Client: The target is a DUF3127 domain-containing protein from Weeksellaceae: MAKPLSFYGQINYTQLKKALRSGYVKAQRIQTKNGEEIVFDINVWVHEEADQYNNNAAIQCTLTKEAFEANVKNDYYIGNLRYKVPKVTEASQEDINNVFANDDDDDLPF

The starting nanobody, numbered sequentially, is: QVQLQESGGGLVQAGGSLRLSCTTSGFTFSTTAISWFRQAPGEEREFVGAINWVVDYTDYADSVKGRFTISRDNAKNTFYLQMNSLKTEDTAVYYCAKASVGGDYRPAKDMDYWGQGTQVTVSS

Modelled complex:
């Protein structure tokens, strides 16, 4: 079973507001049990390797059909993400590599 | 077919109030704004204000801020321009307009759909 991937980062709210205000990005008002809510569509582009700013993914708004068909350039990036490197539990890799070390180092937890 | 139709224009004394309506049909609501413009004789169409359907954003020209308010009624597919404290310089034909794709909602040149206009005349 593959382990889940974890990313962390920020949404740039100033750029999000600009994108939603532009009229080019796909968003809707929906009715929910919590009342009226606003949703917007995104793509997350996961890079094979970190970019020059050490980001592993970018968050981009999705264009409306009309904007896409009109060849509007989609520069509506609203955030960047970094891959969160999982912590290696104390024993897994170290024990294999240090057969003679014996350390048992039990501490690990974190 | 996208259609926009203004109504509610008329003659009003300075200091008075008037509410214009823009009834819409023929399009699905999107992130584009509905904009209000006005045109006085011999002048180009001037931006008055706009309302974004999705994100509850409104914008107004400096000349009308605090006096004009834009609102919407989703059940009637109608947008309103409430004009208070009217001045003689507010005399113009008022239009509602919409871009088909989006973009800047202030320049008249970016609008693809226009209503027929409604005359507002403010007497002193």
């Amino acid at each position: 079973m593959a382990k889940p991937l974890s990313f962390y980062g920020q949404i740039n709210y100033t750029q999000l507001k600009k994108a939603l205000r532009s009229g080019y990005v796909k968003a809707q008002r929906i009715q929910t049990k919590n009342g009226e809510e606003i949703v917007f569509d995104i793509n997350v582009w996961v890079h094979e390797e970190a970019d020059q700013y050490n980001n592993n993914a970018a968050i981009q708004c999705t264009l409306t059909k009309e904007a896409f068909e009109a060849n509007v350039k989609n520069d509506y990036y609203i955030g960047n993400l970094r891959y969160k490197v999982p912590k290696v539990t104390e024993a897994s890799q170290e024990d294999i590599n240090n057969v003679f070390a014996n350390d048992d180092d039990d501490d690990l937890p974190f | 077919q996208v259609q926009l139709q203004e109504s509610g224009g008329g003659l009003v004394q300075a200091g008075g109030s008037l509410r214009l309506s823009c009834t819409t049909s023929g399009f699905t609501f999107s992130t584009t704004a509905i904009s209000w413009f006005r045109q006085a004789p011999g002048e180009e169409r001037e931006f008055v204000g706009a309302i974004n359907w999705v994100v509850d954003y409104t914008d107004y020209a400096d000349s009308v801020k605090g006096r004009f308010t834009i609102s919407r009624d989703n059940a009637k597919n109608t947008f309103y321009l409430q004009m208070n404290s009217l001045k003689t310089e507010d005399t113009a034909v008022y239009y509602c307009a919409k871009a088909s794709v989006g973009g800047d909602y202030r320049p008249a040149k970016d609008m693809d759909y226009w209503g027929q206009g409604t005359q507002v005349t403010v007497s002193s």

Consultant: Every structure and binding outcome here is computed rather than measured.

Client: Binder Val55, in CDR2, rests against target Leu20 and Ile38. Claim: V55Y makes a better binder. Agree or disagree?

Consultant: Disagree; it is predicted to bind worse. No reliable pose emerges, so tyrosine may be too large for this hydrophobic patch.

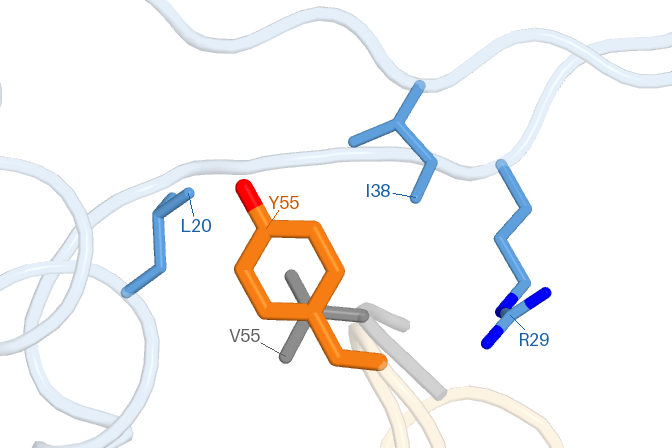
V55Y, with the old side chain gray, the new one orange, and target Leu20, Arg29 and Ile38 blue. The close-ups each come from a single predicted structure, whose polar contacts are dashed; the description keeps to bonds found in a majority of the models.

Client: Binder Asp104, in CDR3, has no consistent target contact. Would swapping in D104R be an upgrade?

Consultant: Yes, a large predicted upgrade, making this the current lead. Arg104 lies against target Tyr24 and hydrogen-bonds to the target's Ala70 backbone. Its long reach apparently outweighs a lost backbone hydrogen bond between binder Gly103 and target Ser22.

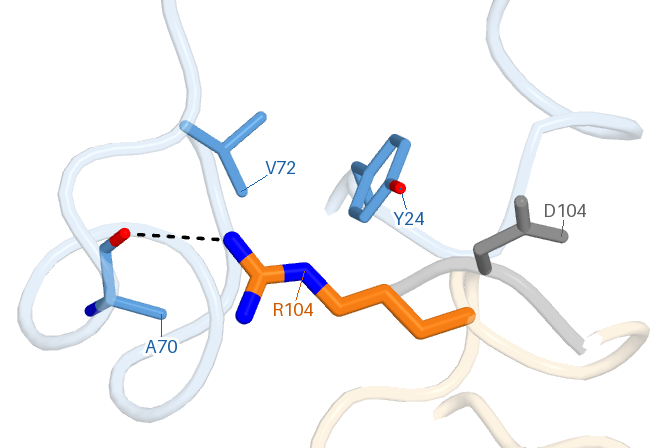
D104R with target Tyr24, Ala70 and Val72, the old binder overlaid on the new pose.

Client: Binder Val54 touches target Ala27 and Gln28, and its backbone hydrogen-bonds to target Arg29. Binder Gly102 grazes target Gly23. Does V54Q+G102D hold the target more firmly?

Consultant: No, far less firmly in the prediction, with no dependable pose. Polar groups may fit poorly here, but either change could be responsible.

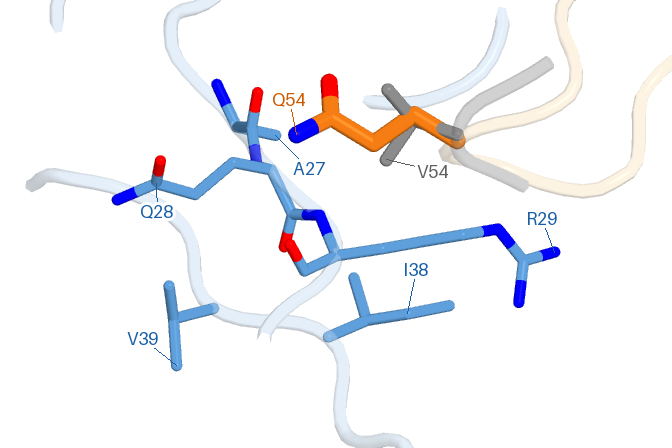
V54Q overlaid on the earlier pose, with target Ala27, Gln28 and Arg29.

Client: Binder Asn52, in CDR2, hydrogen-bonds to the target's Leu20 backbone. Does N52V make the association less stable?

Consultant: No, the modelled association is more stable, and this becomes the current lead. Val52 nestles against target Arg21, while binder framework Arg72 gains packing with target Arg29. Nonpolar contact seems more useful here than the hydrogen bond.

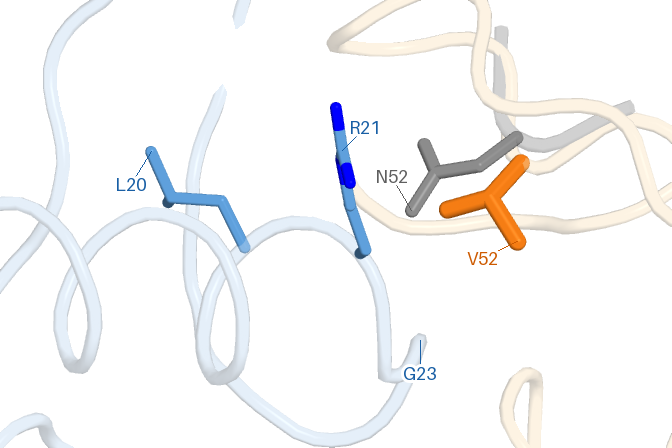
N52V with target Leu20, Arg21 and Gly23.

Client: Binder Gly103 now shares a backbone hydrogen bond with target Gly23. Quick question: does G103V improve binding?

Consultant: No, predicted binding is far worse, with no trustworthy pose. The loop may need glycine's small size or backbone freedom.

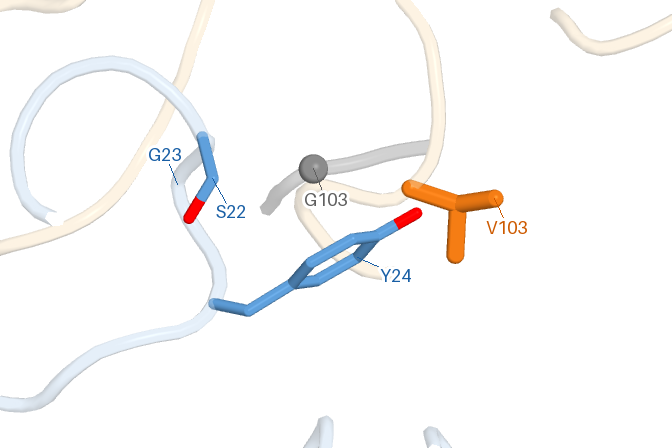
G103V with target Ser22, Gly23 and Tyr24.

Client: Binder Tyr57, in CDR2, leans on target Arg21, and binder Gly102 skims target Gly23. Would Y57F+G102A mature affinity?

Consultant: No, predicted affinity stays about flat, so the current lead stands. Phe57 keeps the packing, suggesting the hydroxyl is dispensable. Binder Ala102 and Thr31 press against target Gly23, and Thr31 hydrogen-bonds to the target backbone at Val25 and Ala27. Why these additions bring no gain is unclear.

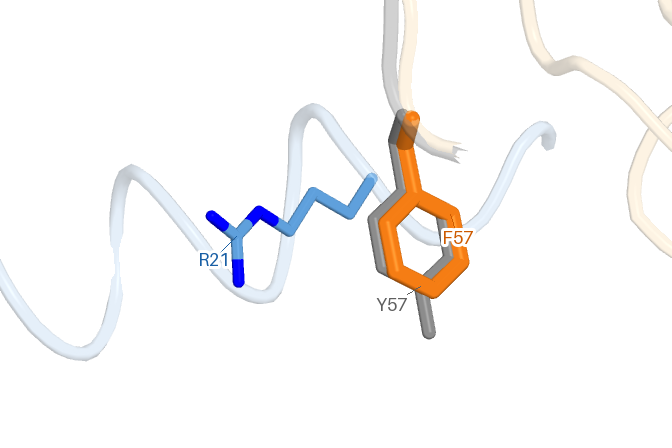
Y57F with target Arg21.

Client: Binder Val54 meets target Ala27 through Arg29, and binder Tyr57 meets target Arg21. Claim: V54W+Y57E beats the current lead. Agree or disagree?

Consultant: Disagree; it is expected to bind far worse, and its placement is uncertain. Tryptophan may crowd the target strand, while glutamate removes an aromatic surface; this mutant cannot separate the two.

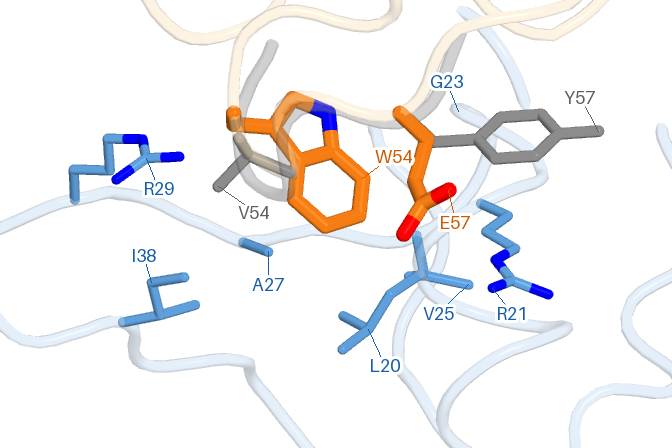
V54W+Y57E with target residues including Arg21, Ala27 and Arg29.

Client: Binder Thr31, in CDR1, has no lasting contact in the current lead, while Tyr57 lies against target Arg21. Would T31S+Y57T be an upgrade?

Consultant: No, a large predicted downgrade, without a convincing pose. Losing the ring is a plausible cause, though T31S may contribute.

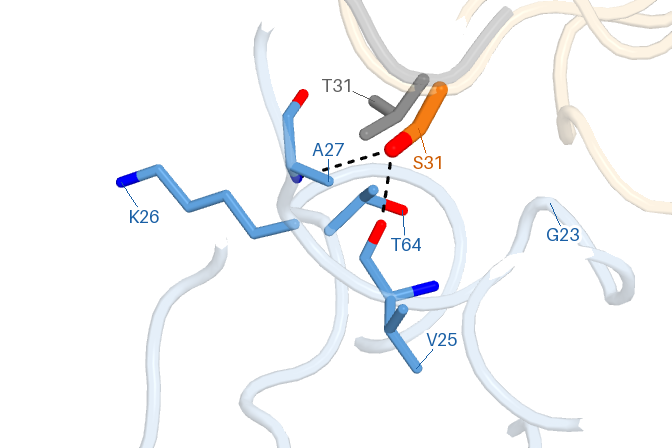
T31S with target residues including Gly23, Val25 and Ala27.

Client: Binder Thr31 is still unengaged, while Trp53 in CDR2 meets target Arg29 through packing and a backbone hydrogen bond. I'm curious whether T31N+W53E grips more firmly.

Consultant: Yes, more firmly by prediction, and it becomes the current lead. Asn31 hydrogen-bonds to the target backbone at Leu20 and Val25, and pairs backbone to backbone with target Ala27. Glu53 keeps the backbone bond and forms a salt bridge with target Arg29. Both look helpful, but neither can be credited alone.

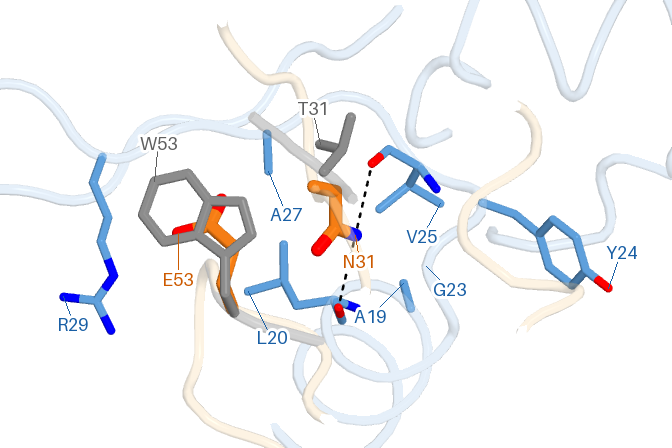
T31N+W53E with target residues including Leu20, Val25, Ala27 and Arg29.

Client: Binder Gly103 retains its backbone bond to target Gly23. Does G103L destabilize the association?

Consultant: Yes, the computed association is far less stable, with no well-defined pose. Leucine lacks valine's beta branch, so having a side chain at all may be the problem.

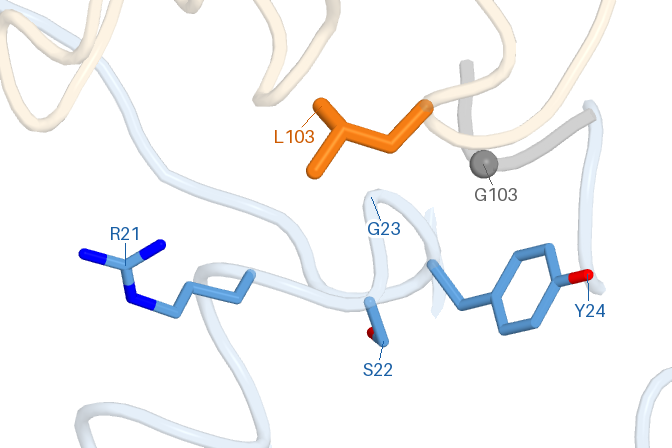
G103L with target Arg21 through Tyr24.

Client: Binder Ala33, in CDR1, makes no regular target contact. Does A33V bind better?

Consultant: Yes, predicted binding goes up, and this is now the current lead. Val33 only brushes target Gly23, which hardly explains the gain; it might help support the binding loops.

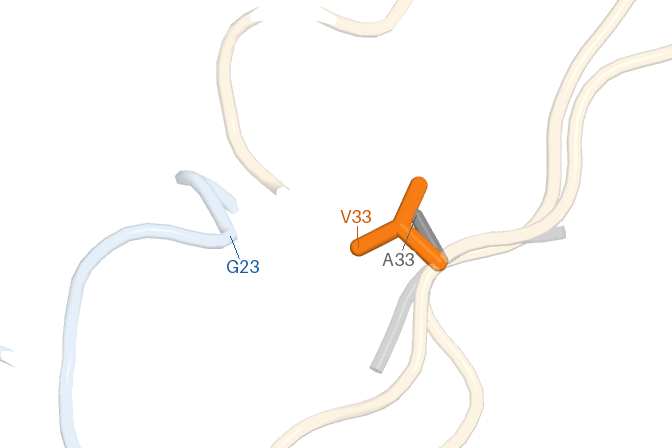
A33V with target Gly23.

Client: Binder Tyr57 contacts target Arg21, and binder Arg104 engages target Tyr24 and Ala70. Would Y57M+R104I count as affinity maturation?

Consultant: No, it sharply erodes predicted affinity. Met57 still touches target Arg21, but Ile104 finds no stable partner. Losing arginine's contacts probably matters, and losing the ring may too.

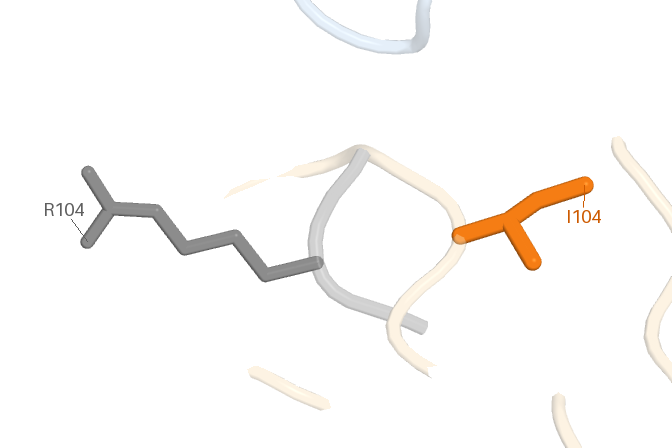
R104I, with the old binder overlaid on the new pose.

Client: Take binder Arg104 alone, with its hold on target Tyr24 and Ala70. Claim: R104L binds better than the current lead. Agree or disagree?

Consultant: Disagree; it is predicted to bind worse. Leu104 trades those contacts for a backbone bond with target Ser22. Binder Val101 leaves target Tyr24 and Glu66 for Ala70, binder Arg106 hydrogen-bonds to target Tyr24, and binder Asn31 meets target Gly23. This rearrangement apparently cannot replace arginine's reach and polar tip.

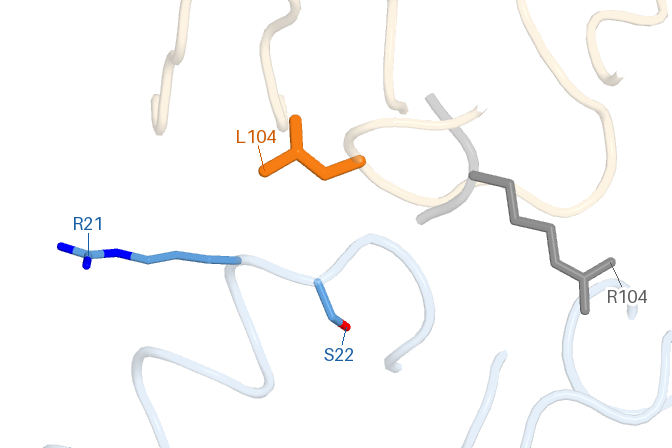
R104L with target Arg21 and Ser22, the old binder overlaid on the new pose.

Client: Binder Phe29, in CDR1, lightly touches target Glu66. Suppose someone swaps in F29H: is that an upgrade?

Consultant: No, the prediction is more of a wash, and the current lead stays. His29 makes the same glancing contact, suggesting a peripheral position.

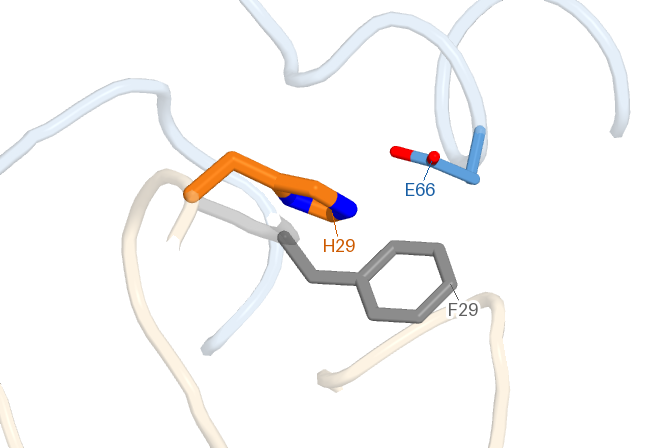
F29H with target Glu66.

Client: Binder Tyr57 sits against the target's positively charged Arg21. Does Y57E alone leave the target more firmly bound?

Consultant: No, far less firmly as modelled, although Glu57 keeps the packing and adds a salt bridge to target Arg21, and binder Arg72 pairs with target Glu36. Binder Glu53 loses its salt bridge to target Arg29, binder Arg104 leaves target Tyr24, and binder Gly103 switches from target Gly23 to Ser22. The ring likely helps seat the whole nanobody in a way a charge pair cannot.

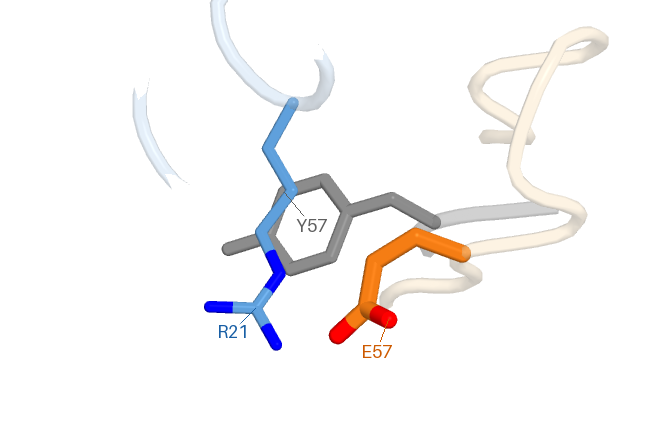
Y57E with target Arg21.

Client: Back to binder Gly103 and its backbone bond with target Gly23: does G103N make the association less stable?

Consultant: Yes, predicted stability falls steeply. Asn103 packs against target Ser22 and Tyr24 and hydrogen-bonds to both, and binder Asn31 meets target Gly23. However, the binder loses Glu53's salt bridge, Val55's contact with target Arg21 and Arg104's with target Tyr24. Accommodating a side chain here seems to disturb both CDR2 and CDR3.

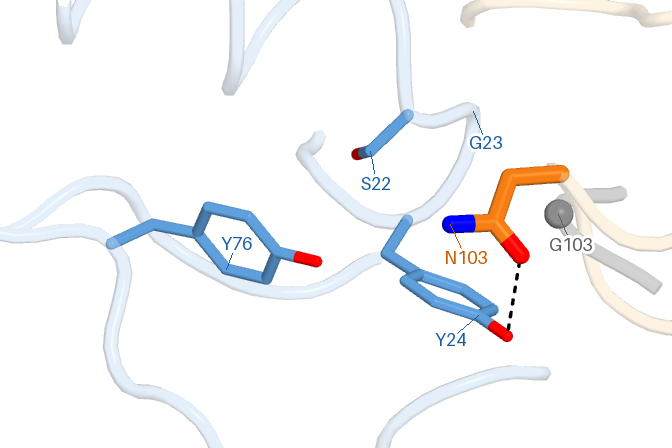
G103N with target Ser22, Gly23, Tyr24 and Tyr76.

Client: Binder Gly102 just reaches target Gly23, while binder Arg104 holds target Tyr24 and Ala70. Quick question: does G102L+R104G bind better?

Consultant: No, it is predicted to bind far worse and cannot be placed reliably. Glycine removes arginine's side-chain contacts and leucine may crowd the loop, but their shares are unknown.

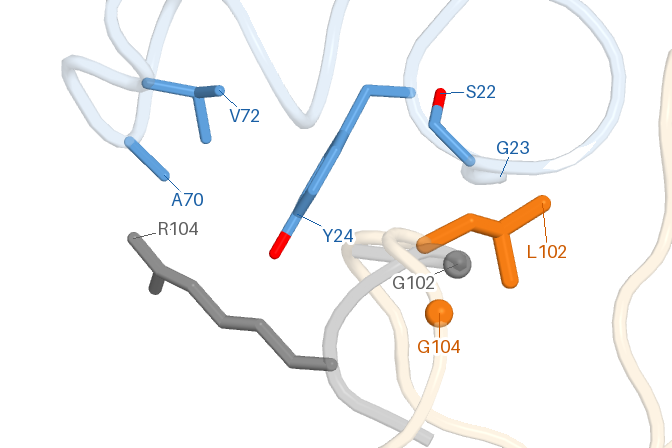
G102L+R104G overlaid on the earlier pose, with target residues including Gly23, Tyr24 and Ala70.

Client: Which design ranks highest overall?

Consultant: The one carrying T31N+A33V+N52V+W53E+D104R, which has a confidently modelled interface and is predicted to bind far better than the start: QVQLQESGGGLVQAGGSLRLSCTTSGFTFSNTVISWFRQAPGEEREFVGAIVEVVDYTDYADSVKGRFTISRDNAKNTFYLQMNSLKTEDTAVYYCAKASVGGRYRPAKDMDYWGQGTQVTVSS

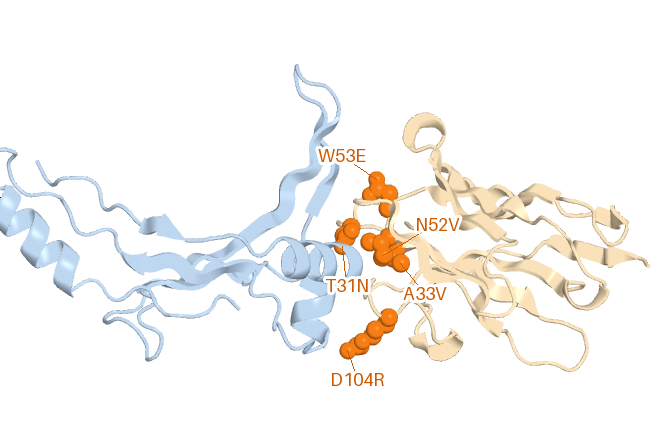
The whole final complex, with the target pale blue, the binder pale orange and side chains that differ from the start as orange spheres.

Client: What does this target want from a binder?

Consultant: In CDR2, the predictions favor compact hydrophobic side chains: Val52 against target Arg21, Val54 against target Ala27 and Gln28, and Val55 against target Leu20 and Arg21. The binder's acidic Glu53 and Asp56 pair with target Arg29, whereas target Arg21 is better served by an aromatic ring at binder position 57.

In CDR1, the favored design has Asn31 hydrogen-bonding to the target backbone at Val25 and Ala27, plus valine at 33. In CDR3, it has Val101 against target Tyr24, Glu66 and Ala67, Gly103 bonded to target Gly23, and Arg104 reaching target Tyr24 and Ala70.

The predictions argue against replacing binder Gly103, exchanging Arg104 for an aliphatic residue, removing the ring at 57, or adding bulk at 55 and possibly 54. A new local contact can come at the cost of more valuable ones elsewhere.